Engineer: The target is an archaeal type II toxin-antitoxin system toxin of the RelE/ParE family.

Target sequence: MTFTVTLASQPRKFIKKLSEPNLARVFKKLDALSSNPLPKGAKIVEGRREKTYRVRAGDIRILYTVFWEEKVVLISIIDRRPTAYR

Starting nanobody, numbered sequentially: QVQLQESGGGLVQAGGSLRLSCAASGSTYRFLAAGWYRQAPGKLRELVAAINSDGNTYYADSVKGRFTISRDNAKNTVYLQMNSLKAEDTAVYYCNALLGSGGLSRLYWGQGTQVTVSS

In silico complex, binder last:
Amino acid sequence: MTFTVTLASQPRKFIKKLSEPNLARVFKKLDALSSNPLPKGAKIVEGRREKTYRVRAGDIRILYTVFWEEKVVLISIIDRRPTAYR
Amino acid sequence: QVQLQESGGGLVQAGGSLRLSCAASGSTYRFLAAGWYRQAPGKLRELVAAINSDGNTYYADSVKGRFTISRDNAKNTVYLQMNSLKAEDTAVYYCNALLGSGGLSRLYWGQGTQVTVSS
């Protein structure tokens, strides 16, 4: 593993409540980010002060910043995307 | 400094049982979530079980009904009880965990423990 995945307060609270299948999906995605912080499907999120990336785990989105010199991935938000309406 | 230490691996006959342990050093840190991965030679690493701090669990289909993940909060330890072991369960088993206190948590890996199931 080459990057340290670090979670801020909101992602910590979110993970405490996850159940199957999202528990596995999120856990696997965090593991994958520690090996490659820019996987296929990662996208830049506009309008953020820091360069922020987004990946998905099912209907969960994960927003993070990469500190390349420190080899840290800081997870700032994990949340569920609203389904098809709205 | 936080470290994860796996134990409980070894050689066992098919149909037998093993209990793996994953202990975190540093008593001020708590598991937010933990998982057991396994990797057999020539295969991709597979998440076989996971548990979060609220007690929600996940099991891969290949181990459902045979493996049980649990935790002991007082000992800051996560367990994998493996029953009815099969030859295809032979692999190196790795624990990983989100550990932390206060505002930040980090993902840590253990070094792995070998499980070998003979017929």

Analyst: All structures and outcomes here come from comparing computed models, and none is measured.

Engineer: What do A34->I, Y58->M and R106->H do to the nanobody?

Analyst: This mutant is predicted to bind far worse. I34 still only grazes target F27, and M58 keeps the tyrosine's contacts with target E20 and A24. H106 hydrogen-bonds to target T6 but leaves T4, while binder L47 loses F27. No single change clearly explains the drop.

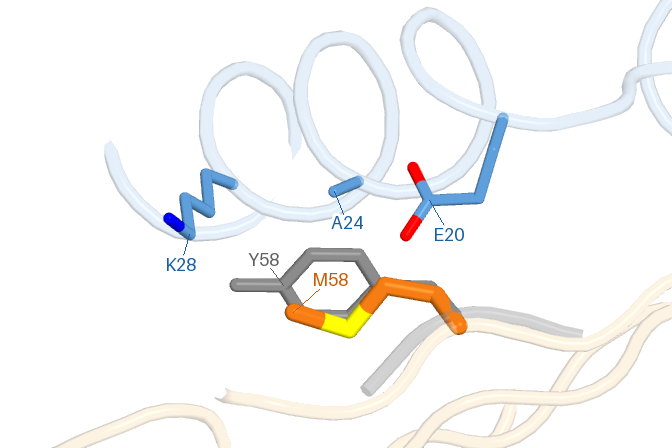
Y58->M beside target E20, A24 and K28, with the old side chain gray, the new one orange and target residues blue. These views use one predicted model apiece and draw its polar contacts as dashes; some don't hold up in repeat predictions, and the text doesn't count them.

Engineer: What about L98->I and L99->W in CDR3?

Analyst: The pair ranks higher and becomes the incumbent. I98 keeps target L7 and trades I15 for F27, so its branched shape may suit this hydrophobic patch. Position 99 has no consistent target contact before or after, and the credit cannot be divided.

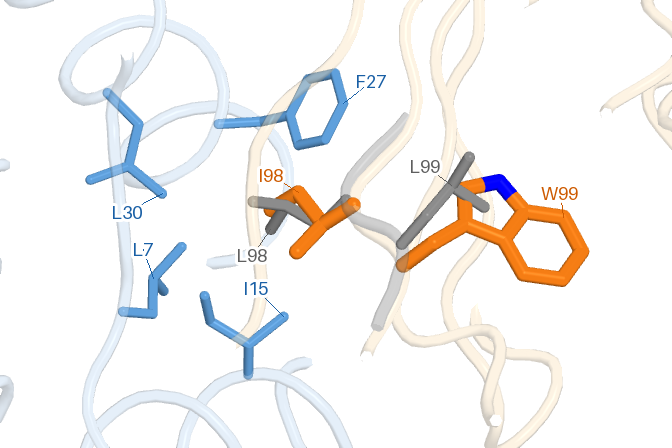
L98->I and L99->W with target L7, I15, F27 and L30.

Engineer: With those carried forward, how do R30->K, S53->T and Y59->K fare?

Analyst: They come out behind in the prediction. K30 removes a close approach between like charges at target R12, T53 rests more fully against target K16, and K59 skims target E20 as the tyrosine does. These contacts leave the decline unexplained.

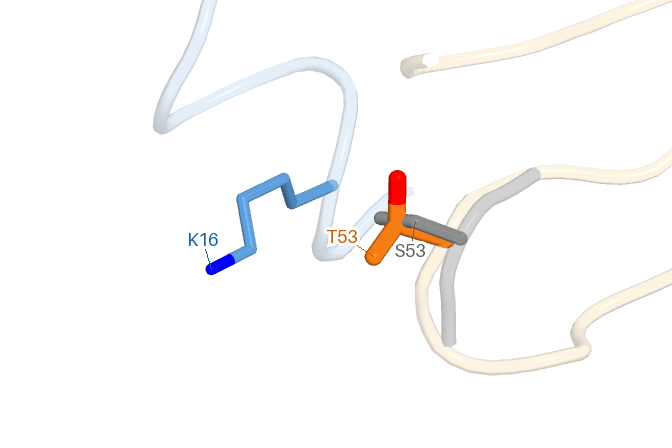
S53->T beside target K16.

Engineer: And G35->M with L107->Y?

Analyst: The predicted effect is strongly negative. M35 reaches target F27, but binder N96 loses that ring and A50 loses target L23, suggesting crowding. Y107 gives up both the leucine's packing and its backbone hydrogen bond with target V5, which probably loosens CDR3 from that strand.

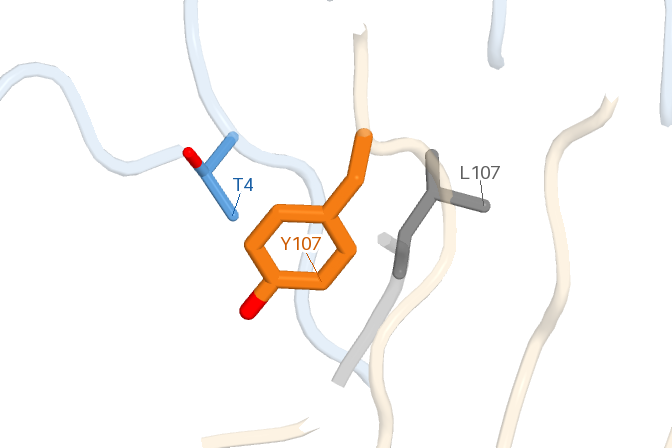
L107->Y near target T4, with the old binder laid onto the new pose.

Engineer: Suppose we combine S53->T, D54->Y and L104->V.

Analyst: That mutant ranks lower. T53 leans on target K16, and Y54 adds a backbone hydrogen bond there and contact with K17. However, the shorter V104 and binder R106 both slip from target T6. Losing the strand contacts, or an acid near those lysines, may outweigh the gains.

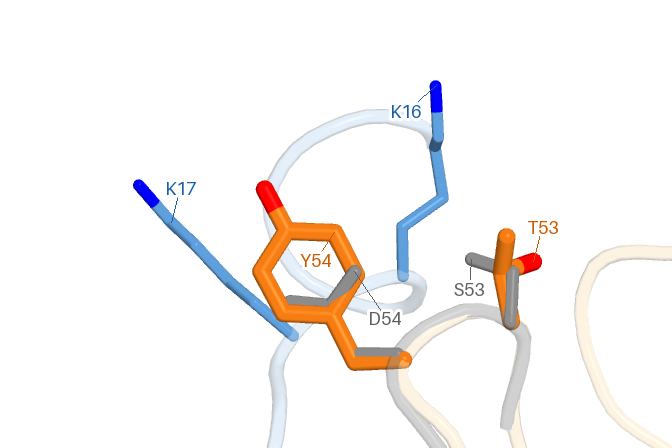
D54->Y and S53->T beside target K16 and K17.

Engineer: What happens with N96->Q and L107->F?

Analyst: Predicted binding is worse. The longer Q96 stays against target F27 but loses the hydrogen bond to D31. F107 preserves the backbone bond to target V5, while its ring lies against L7 and L30 instead. Either shift could be responsible.

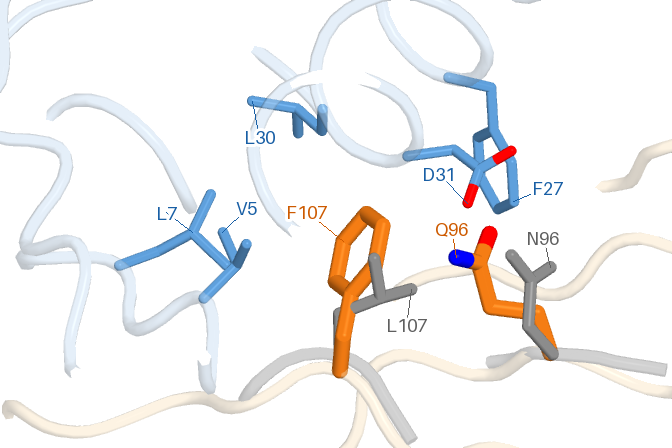
L107->F and N96->Q among target V5, L7, F27, L30 and D31.

Engineer: How about G55->D, L104->R and R106->E?

Analyst: They are predicted to be tolerated, ranking about level, so the incumbent stays. D55 makes no lasting contact, and binder D54 comes off target K16. R104 still lies on target T6, and E106 on T4 and T6, suggesting that these neutral threonines care little about charge.

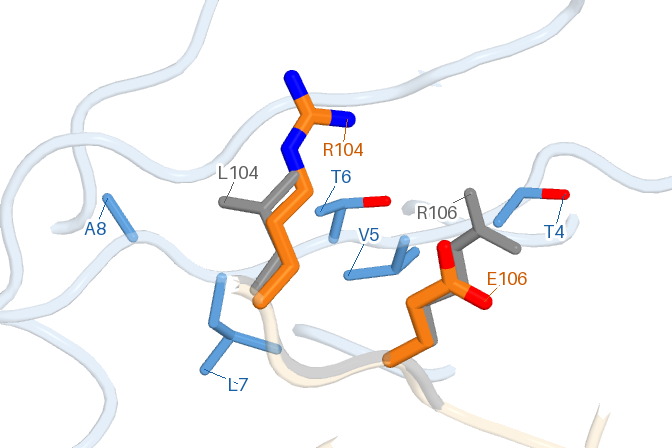
R106->E and L104->R along target T4 to A8.

Engineer: Take L32->Y, N52->I and L104->V.

Analyst: The mutant falls far behind in the prediction. Y32 adds a hydrogen bond to target R12, and V104 keeps T6. But N52 hydrogen-bonds to the target backbone at I15, K16 and L18, where a helix ends. Isoleucine offers only nonpolar contact, with L18, L23 and F27, so losing that polar anchor is the likeliest cost.

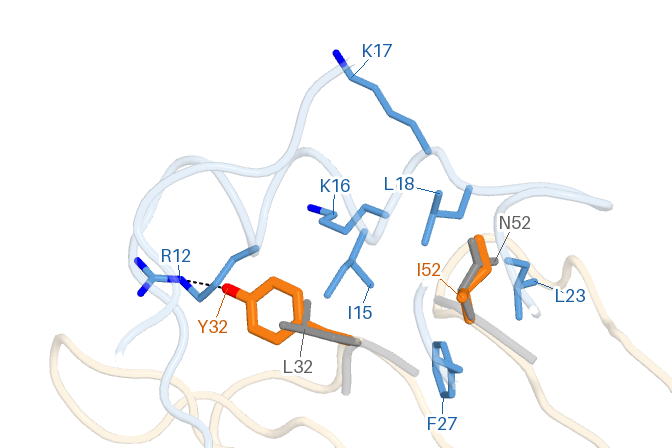
N52->I and L32->Y near target R12, I15, K16, L18, L23 and F27.

Engineer: What of G103->D, R106->L and L107->Q?

Analyst: Their predicted effect is negative. D103 brushes the target around S9 and R12, L106 keeps T6 but drops T4, and binder N96 leaves target F27. Q107 retains the contacts with target V5, though a polar amide may suit that valine less than leucine does.

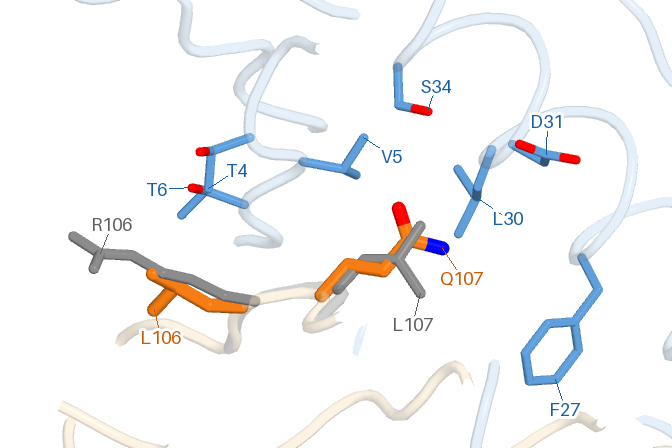
L107->Q and R106->L near target T4, V5, T6 and L30.

Engineer: And N52->Y, N96->I and R106->Y together?

Analyst: They are predicted to be severely damaging. The binder cannot be placed reliably, so new contacts are unknown. The mutations remove the amides that bond to the target's helix end and to D31, a plausible but unproven cause.

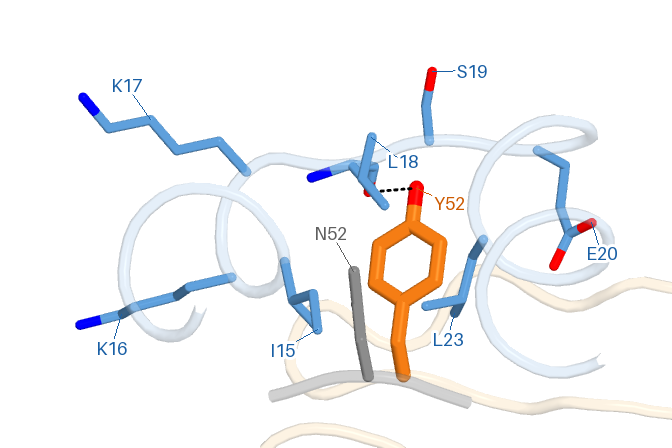
N52->Y near target I15 to E20 and L23.

Engineer: Where do G35->F, D54->L and L104->F land?

Analyst: They rank much lower. L54 stays on target K16, though binder N52 loses its bond there, and F104 extends from target T6 to A8. F35 meets target F27 while binder N96 and A50 lose their packing, just as with methionine. Position 35 probably has little room.

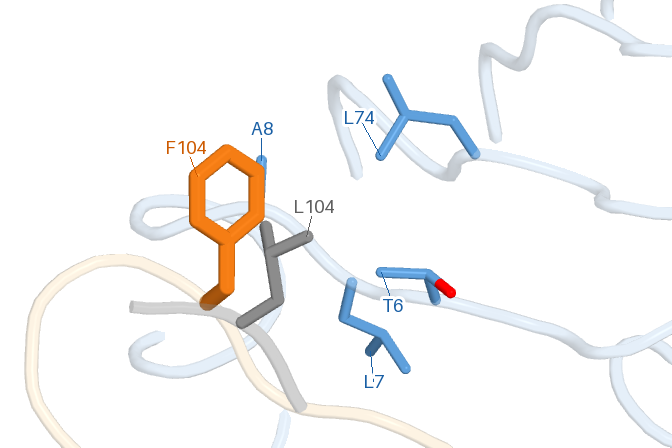
L104->F beside target T6, L7, A8 and L74.

Engineer: What about A34->Y with Y58->S?

Analyst: This pair is predicted to bind much worse, despite a new salt bridge from binder K64 to target E20. S58 keeps E20 but loses A24, and Y34 hardly reaches target F27. Both mutants enlarging position 34 drop sharply, perhaps by straining the nanobody's core, but both also change 58.

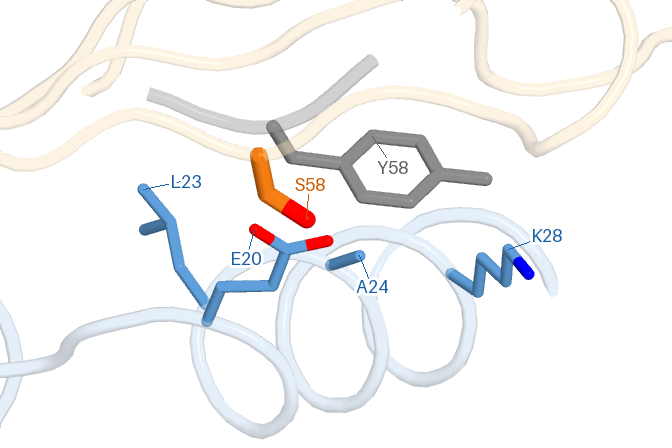
Y58->S near target E20, L23, A24 and K28.

Engineer: How do L32->F, I51->L and Y58->A compare?

Analyst: They come out ahead in the prediction, giving a new incumbent. F32 keeps target R12 and K16, and position 51 remains at the edge of L23. A58 contacts L23 as well as E20 and A24, binder L47 regains target F27, and Y37 bonds to its backbone. The small methyl group may let the helix sit closer.

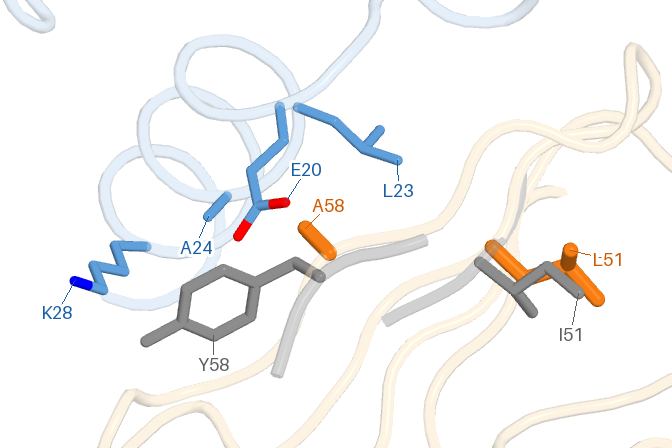
Y58->A and I51->L beside target E20, L23, A24 and K28.

Engineer: What if F32->L and L51->I undo part of that, leaving A58?

Analyst: The mutant ranks lower, so at least one of the reverted residues helps here. L32 holds target R12 but not K16, and binder L47 and A50 lose target F27. I51 still just brushes target L23, so any effect from it is probably indirect.

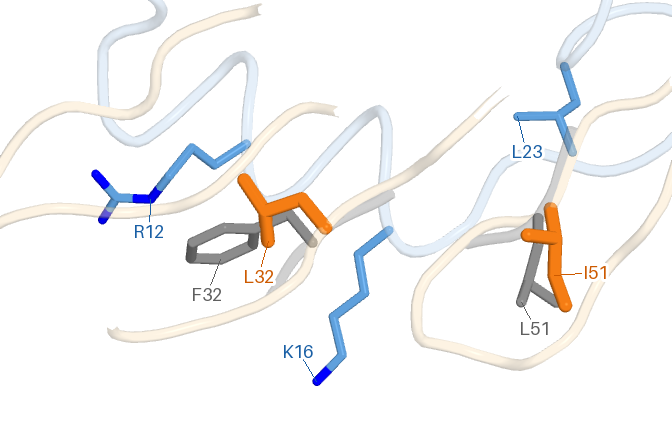
F32->L and L51->I with target R12, K16 and L23.

Engineer: And F32->L with A33->I and S105->A?

Analyst: The predicted effect is heavily negative. L32 adds target I15, and I33 spreads from F27 onto I15 and L23. A105 keeps the backbone bond to target L7 but cannot hydrogen-bond to R12. Binder Y37 loses its bond to target F27, and D54 its salt bridge to K16, so I33 may be wedging the surfaces apart.

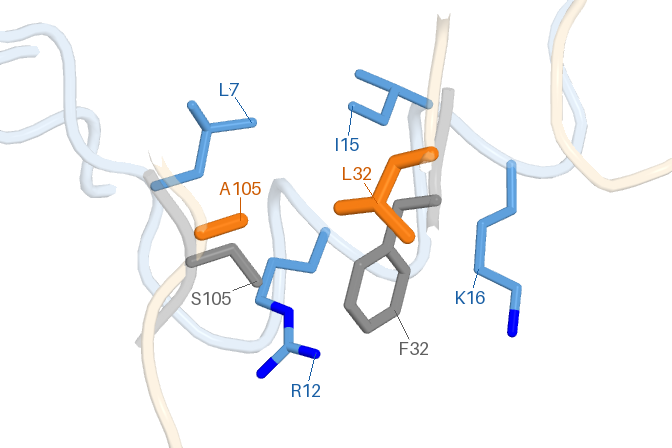
S105->A and F32->L near target L7, R12, I15 and K16.

Engineer: What comes of A50->S, T57->F and S105->P?

Analyst: They rank far lower, with no trustworthy docked arrangement. Proline lacks the backbone NH that could pair with target L7, and serine puts a hydroxyl where alanine meets target L23 and F27. Either might hurt, as might added bulk at the peripheral position 57.

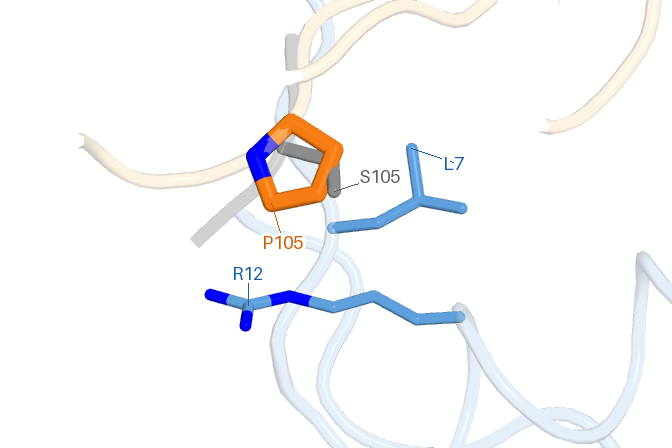
S105->P beside target L7 and R12.

Engineer: Consider F32->M, A50->V and S105->Y.

Analyst: This combination is predicted to bind worse. Y105 keeps the bonds to target L7 and R12 and adds packing, while M32 trades target K16 for L7 and I15. V50 adds target A24, but binder L47 and Y37 lose their hold on F27, again suggesting crowding at that helix.

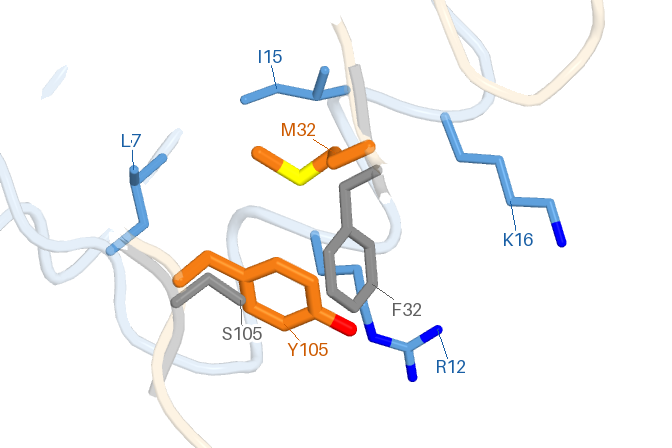
S105->Y and F32->M near target L7, R12, I15 and K16.

Engineer: What about L51->I with S105->W?

Analyst: It comes out well behind in the prediction. I51 remains marginal to target L23. W105 keeps the backbone bond to target L7 and lies against R12 without hydrogen-bonding to it. Binder G103 loses its bond to target S9, and L104 leaves A8, so the loop may accommodate the ring poorly in this setting.

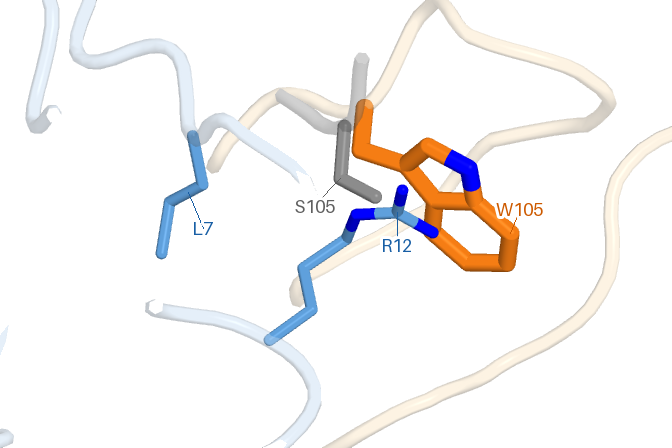
S105->W beside target L7 and R12.

Engineer: And F32->L, S105->W and R106->I?

Analyst: Together they are predicted to be advantageous, and this mutant becomes the incumbent. W105 now packs against both target L7 and R12, keeping its backbone bond. L32 covers target R12, I15 and K16, while I106 only skims T4 to T6. The smaller leucine may make room for the indole, though retaining L51 or adding I106 could also matter.

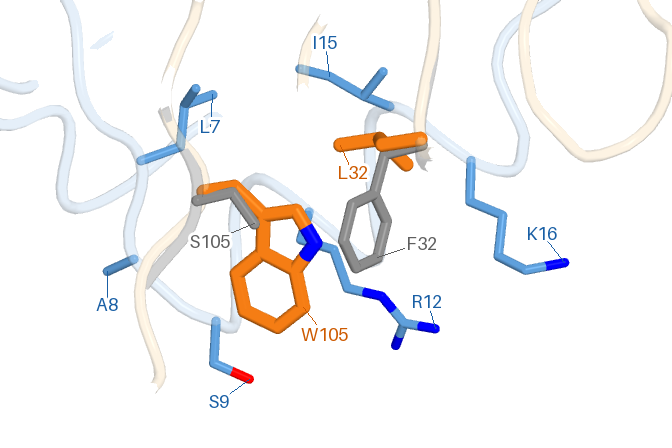
S105->W and F32->L among target L7, A8, S9, R12, I15 and K16.

Engineer: Which design is best overall?

Analyst: That last incumbent, which is predicted to bind far better than the start and has a confidently modelled interface. It carries I51->L, Y58->A, L98->I, L99->W, S105->W and R106->I.

Final sequence: QVQLQESGGGLVQAGGSLRLSCAASGSTYRFLAAGWYRQAPGKLRELVAALNSDGNTAYADSVKGRFTISRDNAKNTVYLQMNSLKAEDTAVYYCNAIWGSGGLWILYWGQGTQVTVSS

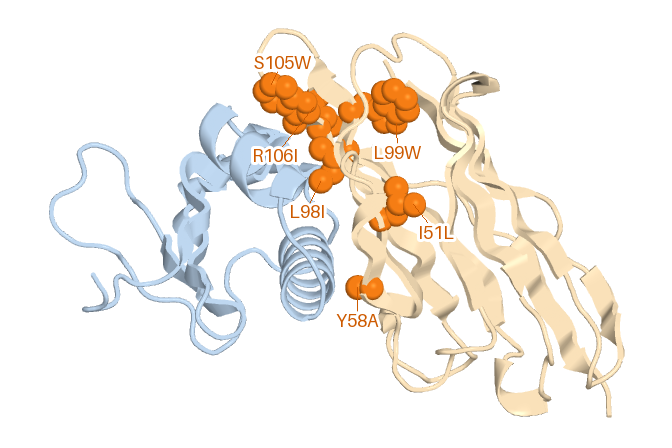
The final complex, with the target pale blue, the binder pale orange and side chains that differ from the start as orange spheres.

Engineer: What does this target want from a binder?

Analyst: The predictions favor CDR3 backbone pairing with target V5 and L7, leucine at 107, and hydrophobic cover from binder L32, I98 and W105 around target L7, R12 and I15. The tryptophan's value depends on its accompanying residues.

Along the target's L23 to F27 helix, they favor small side chains at binder 33, 35, 50 and 58, flanked by L47. Polar anchors complete the interface: binder N52 and N56 to the target backbone around L18, Y37 to that of F27, D54 to K16, R45 to D31, and K64 to E20.

They disfavor bulk at binder 33 to 35, replacing N52 or N96, and proline at 105, although each was seen only alongside other mutations. Extra contacts often fail to pay when existing packing or hydrogen bonds are lost.